Mutating a minibinder against PAP11

The target is Arabidopsis thaliana probable plastid-lipid-associated protein 11, chloroplastic (PAP11).

Target sequence: CSIFANPAQRAKRKLLELISEEDRGLRTQKDPKKRDEIVNAIESMTVIGRSSITTDDSLSATWRLLWTTEKEQLFIIEKAGLFGTTAGDVLQVIDVNKRILNNVITFPPDGVFFVRSDIDIASPQRVNFRFNSAVLRGKNWELPLPPFGKGWFENVYMDGEIRVAKDIRGDYLIVDRAPYNWTESFV

Starting binder sequence: SPETYLEQAKELLREAKELARQAVEEDRAGNYQEALLLYFQAIWKLFRALFELEWALEQETDPSRREQLERLIKELEDKIREYLERARQLEEKLS

All structures and changes in binding here are computed predictions, unconfirmed by measurement.

1. Problem: What follows from mutating binder phenylalanine 51 to tryptophan and tryptophan 55 to leucine, both in helix 2? Solution: A predicted gain, making this design the parent sequence. Position 51 still lies against target Lys71, Glu72 and Phe75. Position 55 releases target Lys71, which pairs with binder Glu58, while binder Glu54 loses both a salt bridge to target Lys79 and a like-charge encounter with target Glu78. Neither mutation can be credited alone.

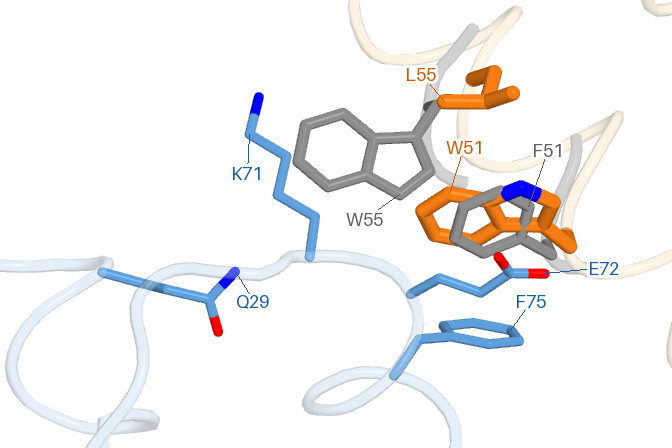
Phenylalanine 51 to tryptophan and tryptophan 55 to leucine, old side chains gray and new orange, with target Lys71, Glu72 and Phe75 in blue. Only one of the repeated predictions is pictured each time, with dashes for its possible hydrogen bonds; some don't hold up in repeat predictions, and the text doesn't count them.

2. Problem: What about glutamine 33 to leucine with tryptophan 51 to phenylalanine? Solution: The rank is about level, so the parent stays. Position 33 loses its faint touch on target Trp141, and binder Leu37 shifts from that ring to target Leu143. Either aromatic side chain at 51 reaches the same partners.

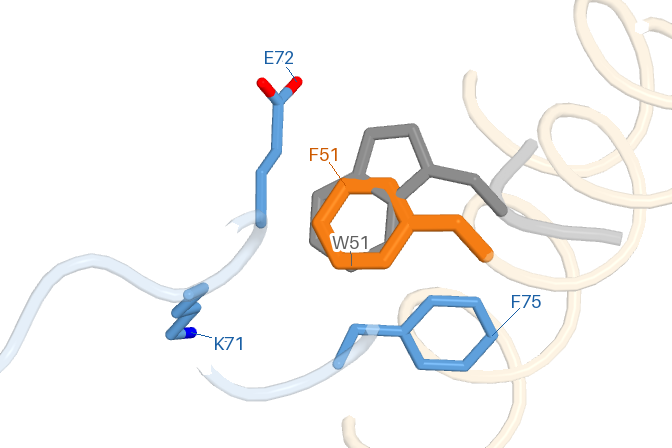
Tryptophan 51 to phenylalanine, beside target Lys71, Glu72 and Phe75.

3. Problem: How does phenylalanine 47 to tyrosine fare with tryptophan 51 to phenylalanine? Solution: The design is predicted to bind worse and is dropped. Binder Tyr47 stays among target Phe75, Ile76, Lys79 and Phe83, adding hydrogen bonds to the backbone of the first two. Burying a hydroxyl in this largely nonpolar site may cost more than those bonds repay.

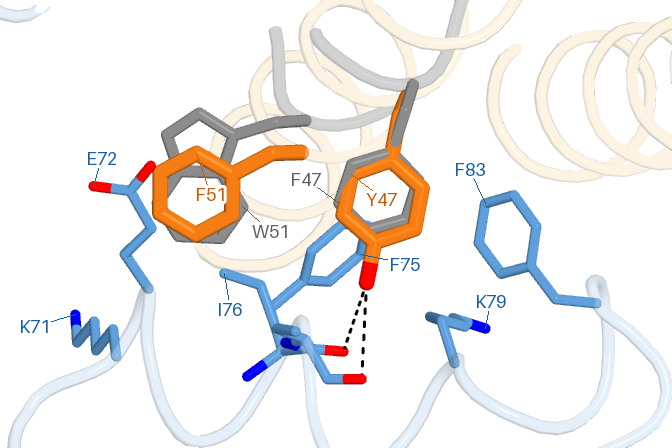
Phenylalanine 47 to tyrosine and tryptophan 51 to phenylalanine, with target Phe75, Ile76, Lys79 and Phe83.

4. Problem: What if tryptophan 51 to phenylalanine accompanies arginine 81 to tryptophan, in helix 3? Solution: Predicted binding is essentially unchanged, and neither is kept. Binder Trp81 rests on target Leu82 as arginine does, finding no new partner for its ring.

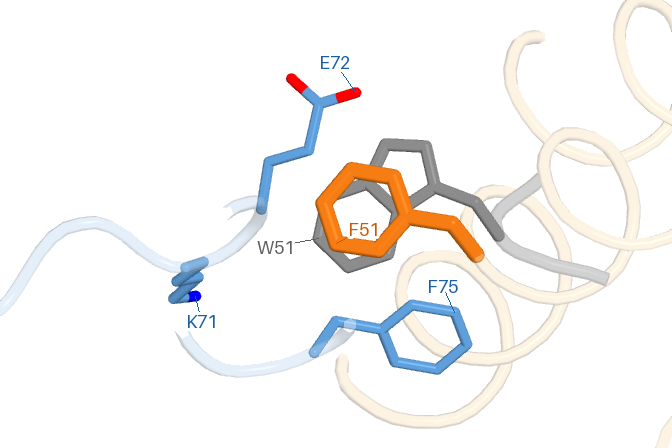
Tryptophan 51 to phenylalanine, near target Lys71, Glu72 and Phe75.

5. Problem: How do leucine 37 to tyrosine and tryptophan 51 to phenylalanine perform together? Solution: The design ranks higher and becomes the parent sequence. Position 37, in helix 2, moves from target Trp141 to Leu143 and Pro144, plausible surfaces for an aromatic ring. Binder Glu54 regains its salt bridge to target Lys79, although binder Leu36, Gln41 and Arg88 lose contacts.

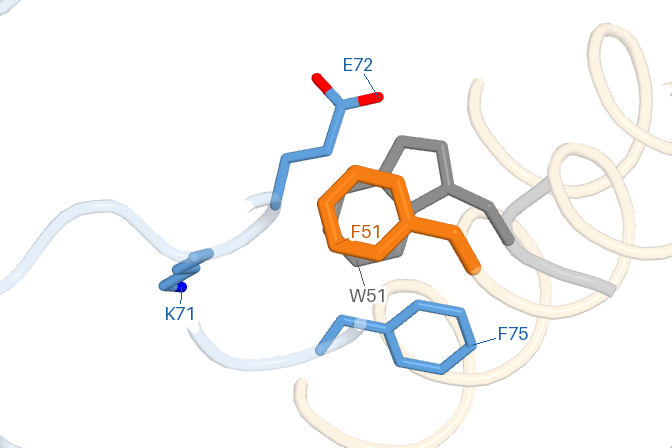
Tryptophan 51 to phenylalanine, with target Lys71, Glu72 and Phe75.

6. Problem: What comes of tyrosine 37 to leucine plus arginine 81 to tyrosine? Solution: A near tie, leaving the parent in place. Binder Leu36 and Leu37 return to target Trp141, perhaps offsetting the lost tyrosine contacts. A ring at 81 again meets only target Leu82.

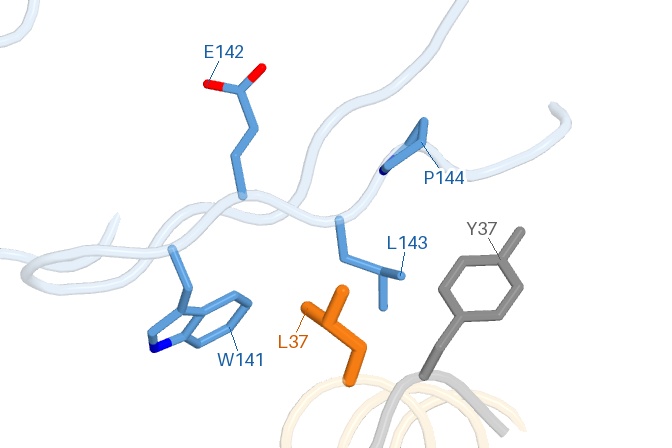
Tyrosine 37 to leucine, beside target Trp141, Leu143 and Pro144.

7. Problem: And tyrosine 37 to leucine with arginine 48 to methionine, in helix 2? Solution: A slight predicted gain, and both carry forward. Binder Leu36 and Leu37 settle on target Trp141, binder Gln41 meets target Leu143, and binder Arg88 again hydrogen-bonds to the backbone of target Phe83. Neither residue at 48 holds a lasting target contact, so its role is unclear.

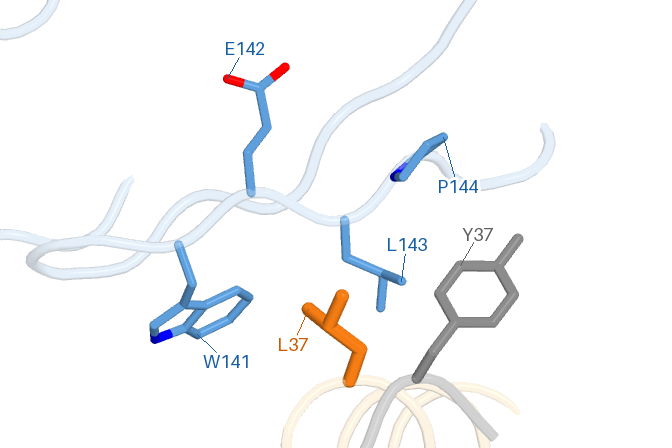
Tyrosine 37 to leucine, along target Trp141 through Pro144.

8. Problem: What does methionine 48 to tyrosine do alone? Solution: It ranks about the same, and methionine stays. Binder Tyr48 leans on target Glu72 and hydrogen-bonds to it, but binder Glu54 and Glu77 lose their salt bridges to target Lys79. These changes may cancel.

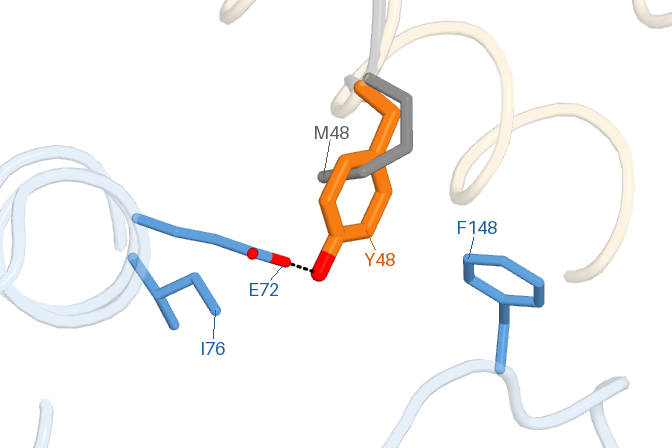
Methionine 48 to tyrosine, with target Glu72, Ile76 and Phe148.

9. Problem: How does methionine 48 to arginine fare with alanine 87 to leucine, in helix 3? Solution: The design is inferior by the score and is set aside. Neither position steadily touches the target, yet binder Leu36 and Leu37 leave target Trp141, and binder Phe40 replaces Gln41 against target Leu143. Added bulk at 87 might shift the helices, but its effect is not isolated.

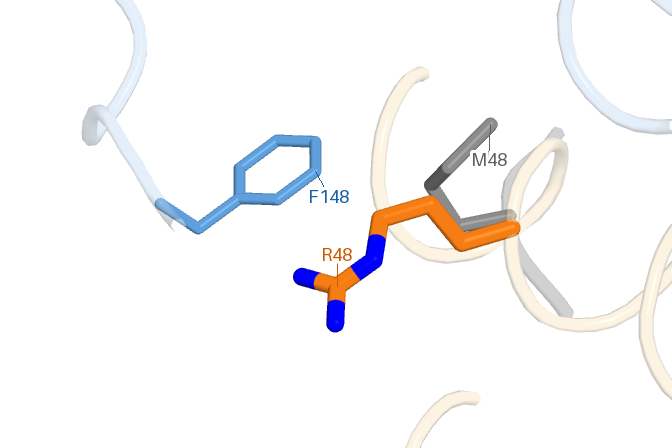
Methionine 48 to arginine, with target Phe148.

10. Problem: What results from phenylalanine 47 to tryptophan with methionine 48 to arginine? Solution: A large predicted loss, so the parent stands. Binder Trp47 keeps the same neighbours, target Phe75, Ile76, Lys79 and Phe83, so the contacts do not explain it. A snug, nonpolar site would fit both this result and the Tyr47 design, though each includes another mutation.

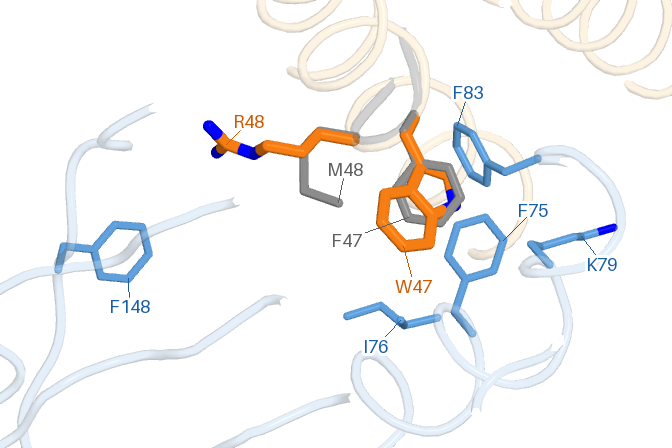
Phenylalanine 47 to tryptophan and methionine 48 to arginine, with target Phe75, Ile76, Lys79 and Phe83.

11. Problem: What if methionine 48 to arginine joins glutamate 54 to leucine? Solution: The design ranks slightly lower and is not kept. Position 54 trades its salt bridge with target Lys79 for nonpolar contact with target Phe75, while binder Ile80 leaves target Phe83 and binder Arg81 leaves target Leu82. Either mutation could be responsible.

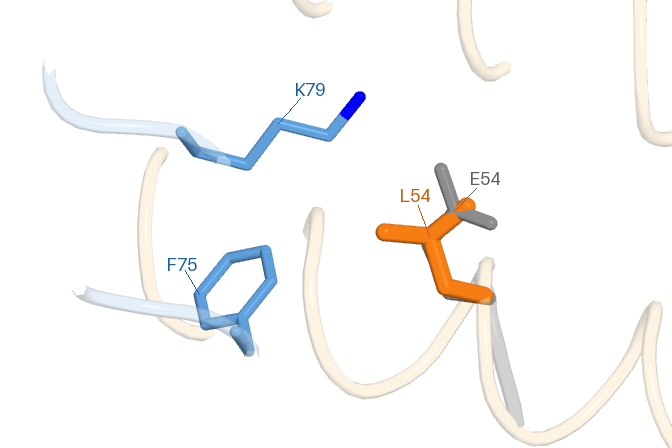
Glutamate 54 to leucine, beside target Phe75 and Lys79.

12. Problem: What is the combined effect of valine 24 to lysine, leucine 38 to lysine, leucine 84 to methionine and arginine 88 to tyrosine? Solution: The design is predicted to bind better and becomes the parent sequence. In binder helix 3, Met84 still touches target Phe83 and Tyr88 preserves the hydrogen bond to its backbone, though Ile80 loses touch with it. The lysines, in helices 1 and 2, have no stable target partner. These contacts leave the gain unexplained.

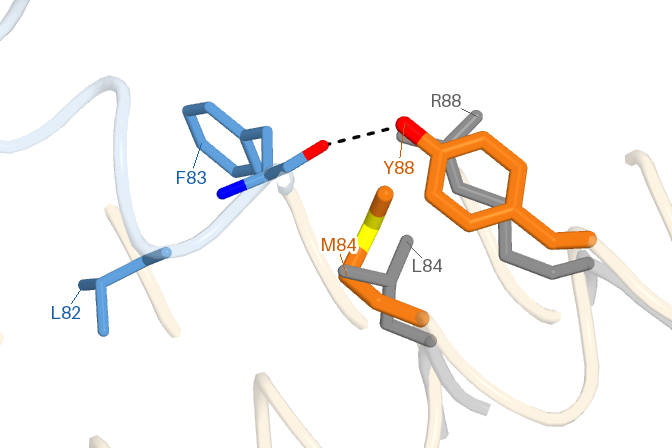
Leucine 84 to methionine and arginine 88 to tyrosine, beside target Leu82 and Phe83.

13. Problem: How do glutamine 33 to tyrosine, leucine 50 to tryptophan and glutamate 91 to tyrosine fare? Solution: The design ranks far lower and is discarded. Its placement on the target is too uncertain to assign contacts. In the parent, binder Leu50 touches target Phe75, and binder Glu91 hydrogen-bonds to target Trp141 and the Lys139 backbone. Crowding or loss of those bonds could contribute.

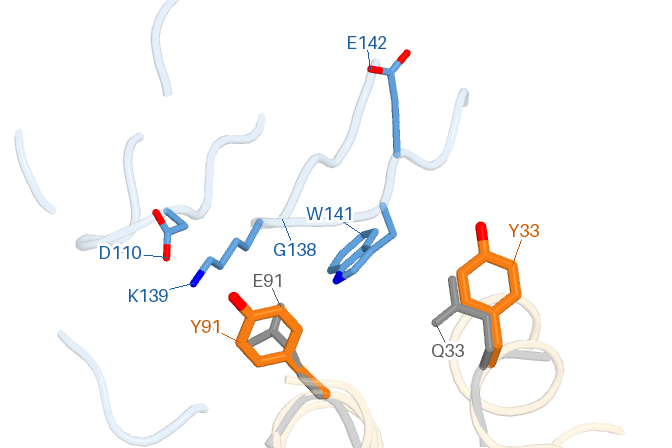
Glutamate 91 to tyrosine and glutamine 33 to tyrosine, with the old binder overlaid on the new pose near target Lys139 and Trp141.

14. Problem: What does tryptophan 44 to phenylalanine do in helix 2? Solution: Predicted binding holds about steady, and tryptophan stays. The smaller ring keeps target Leu145 but loses target Phe113. New contacts may compensate: binder Phe40 reaches target Leu136, and binder Ile80 and Tyr88 lie against target Phe83.

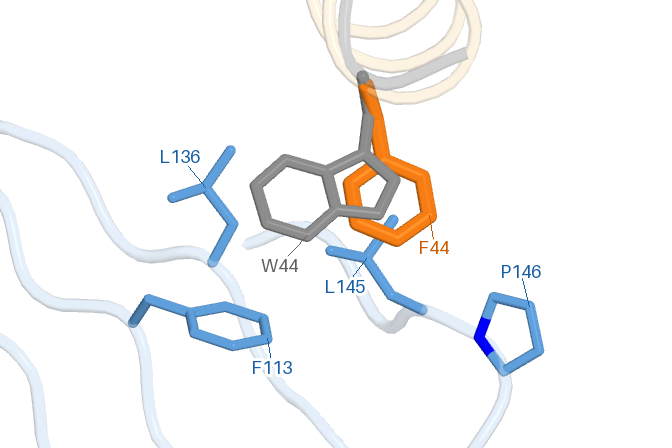
Tryptophan 44 to phenylalanine, with target Phe113, Leu136 and Leu145.

15. Problem: What does methionine 48 to tryptophan do? Solution: The design is superior by the score and is kept. Binder Trp48 lies against target Glu72 and Ile76, where methionine and arginine make no lasting contact. Unlike tyrosine, it reaches target Ile76 and preserves the salt bridges to target Lys79, which probably explains its advantage.

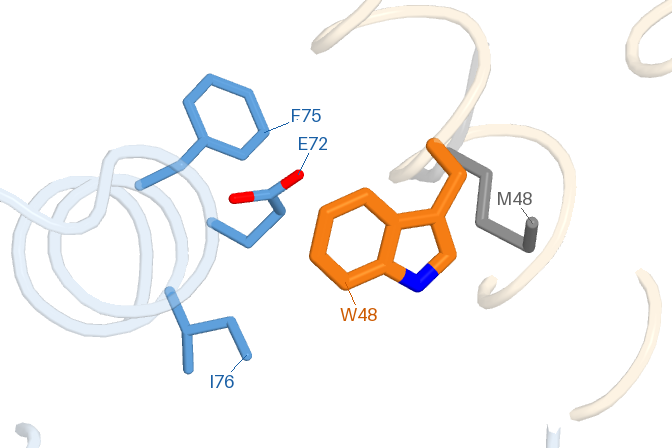
Methionine 48 to tryptophan, beside target Glu72, Phe75 and Ile76.

Design 15 is the best overall, ranking far above the start, with a confidently predicted interface. It carries the new residues Lys24, Lys38, Trp48, Leu55, Met84 and Tyr88.

Final binder sequence: SPETYLEQAKELLREAKELARQAKEEDRAGNYQEALLKYFQAIWKLFWALFELELALEQETDPSRREQLERLIKELEDKIREYMERAYQLEEKLS

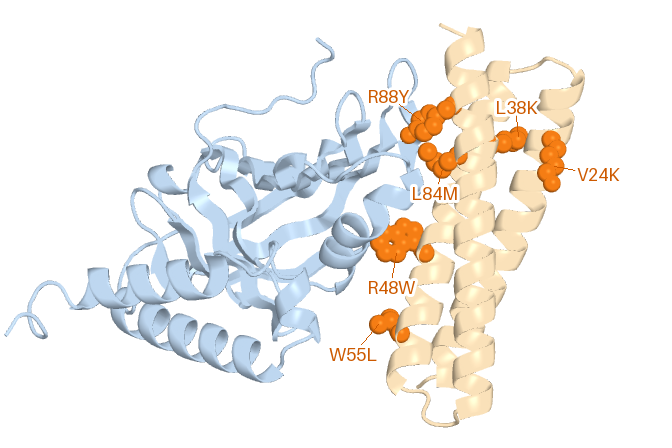
The final complex, target pale blue and binder pale orange, with side chains that differ from the start as orange spheres.

Against PAP11, the predictions favor an aromatic face on binder helix 2: phenylalanine at 47 for the patch around target Phe75, Ile76 and Phe83, tryptophan at 48, and either ring at 44 and 51. Nonpolar binder residues 36, 37 and 40 cover target Trp141, while 43, 50, 80 and 84 cover target Phe75, Leu82 and Phe83.

Around this core, the favored design places glutamates at 54 and 77 for target Lys79, at 58 for target Lys71, and at 91 for target Lys139 and Trp141. A hydrogen-bond donor at 88 meets the backbone of target Phe83. Rings at 81 show no clear benefit. On the evidence of combined mutations, the predictions disfavor tyrosine or tryptophan at 47, leucine at 87 or (slightly) at 54 alongside arginine at 48, and large aromatics introduced together at 33, 50 and 91.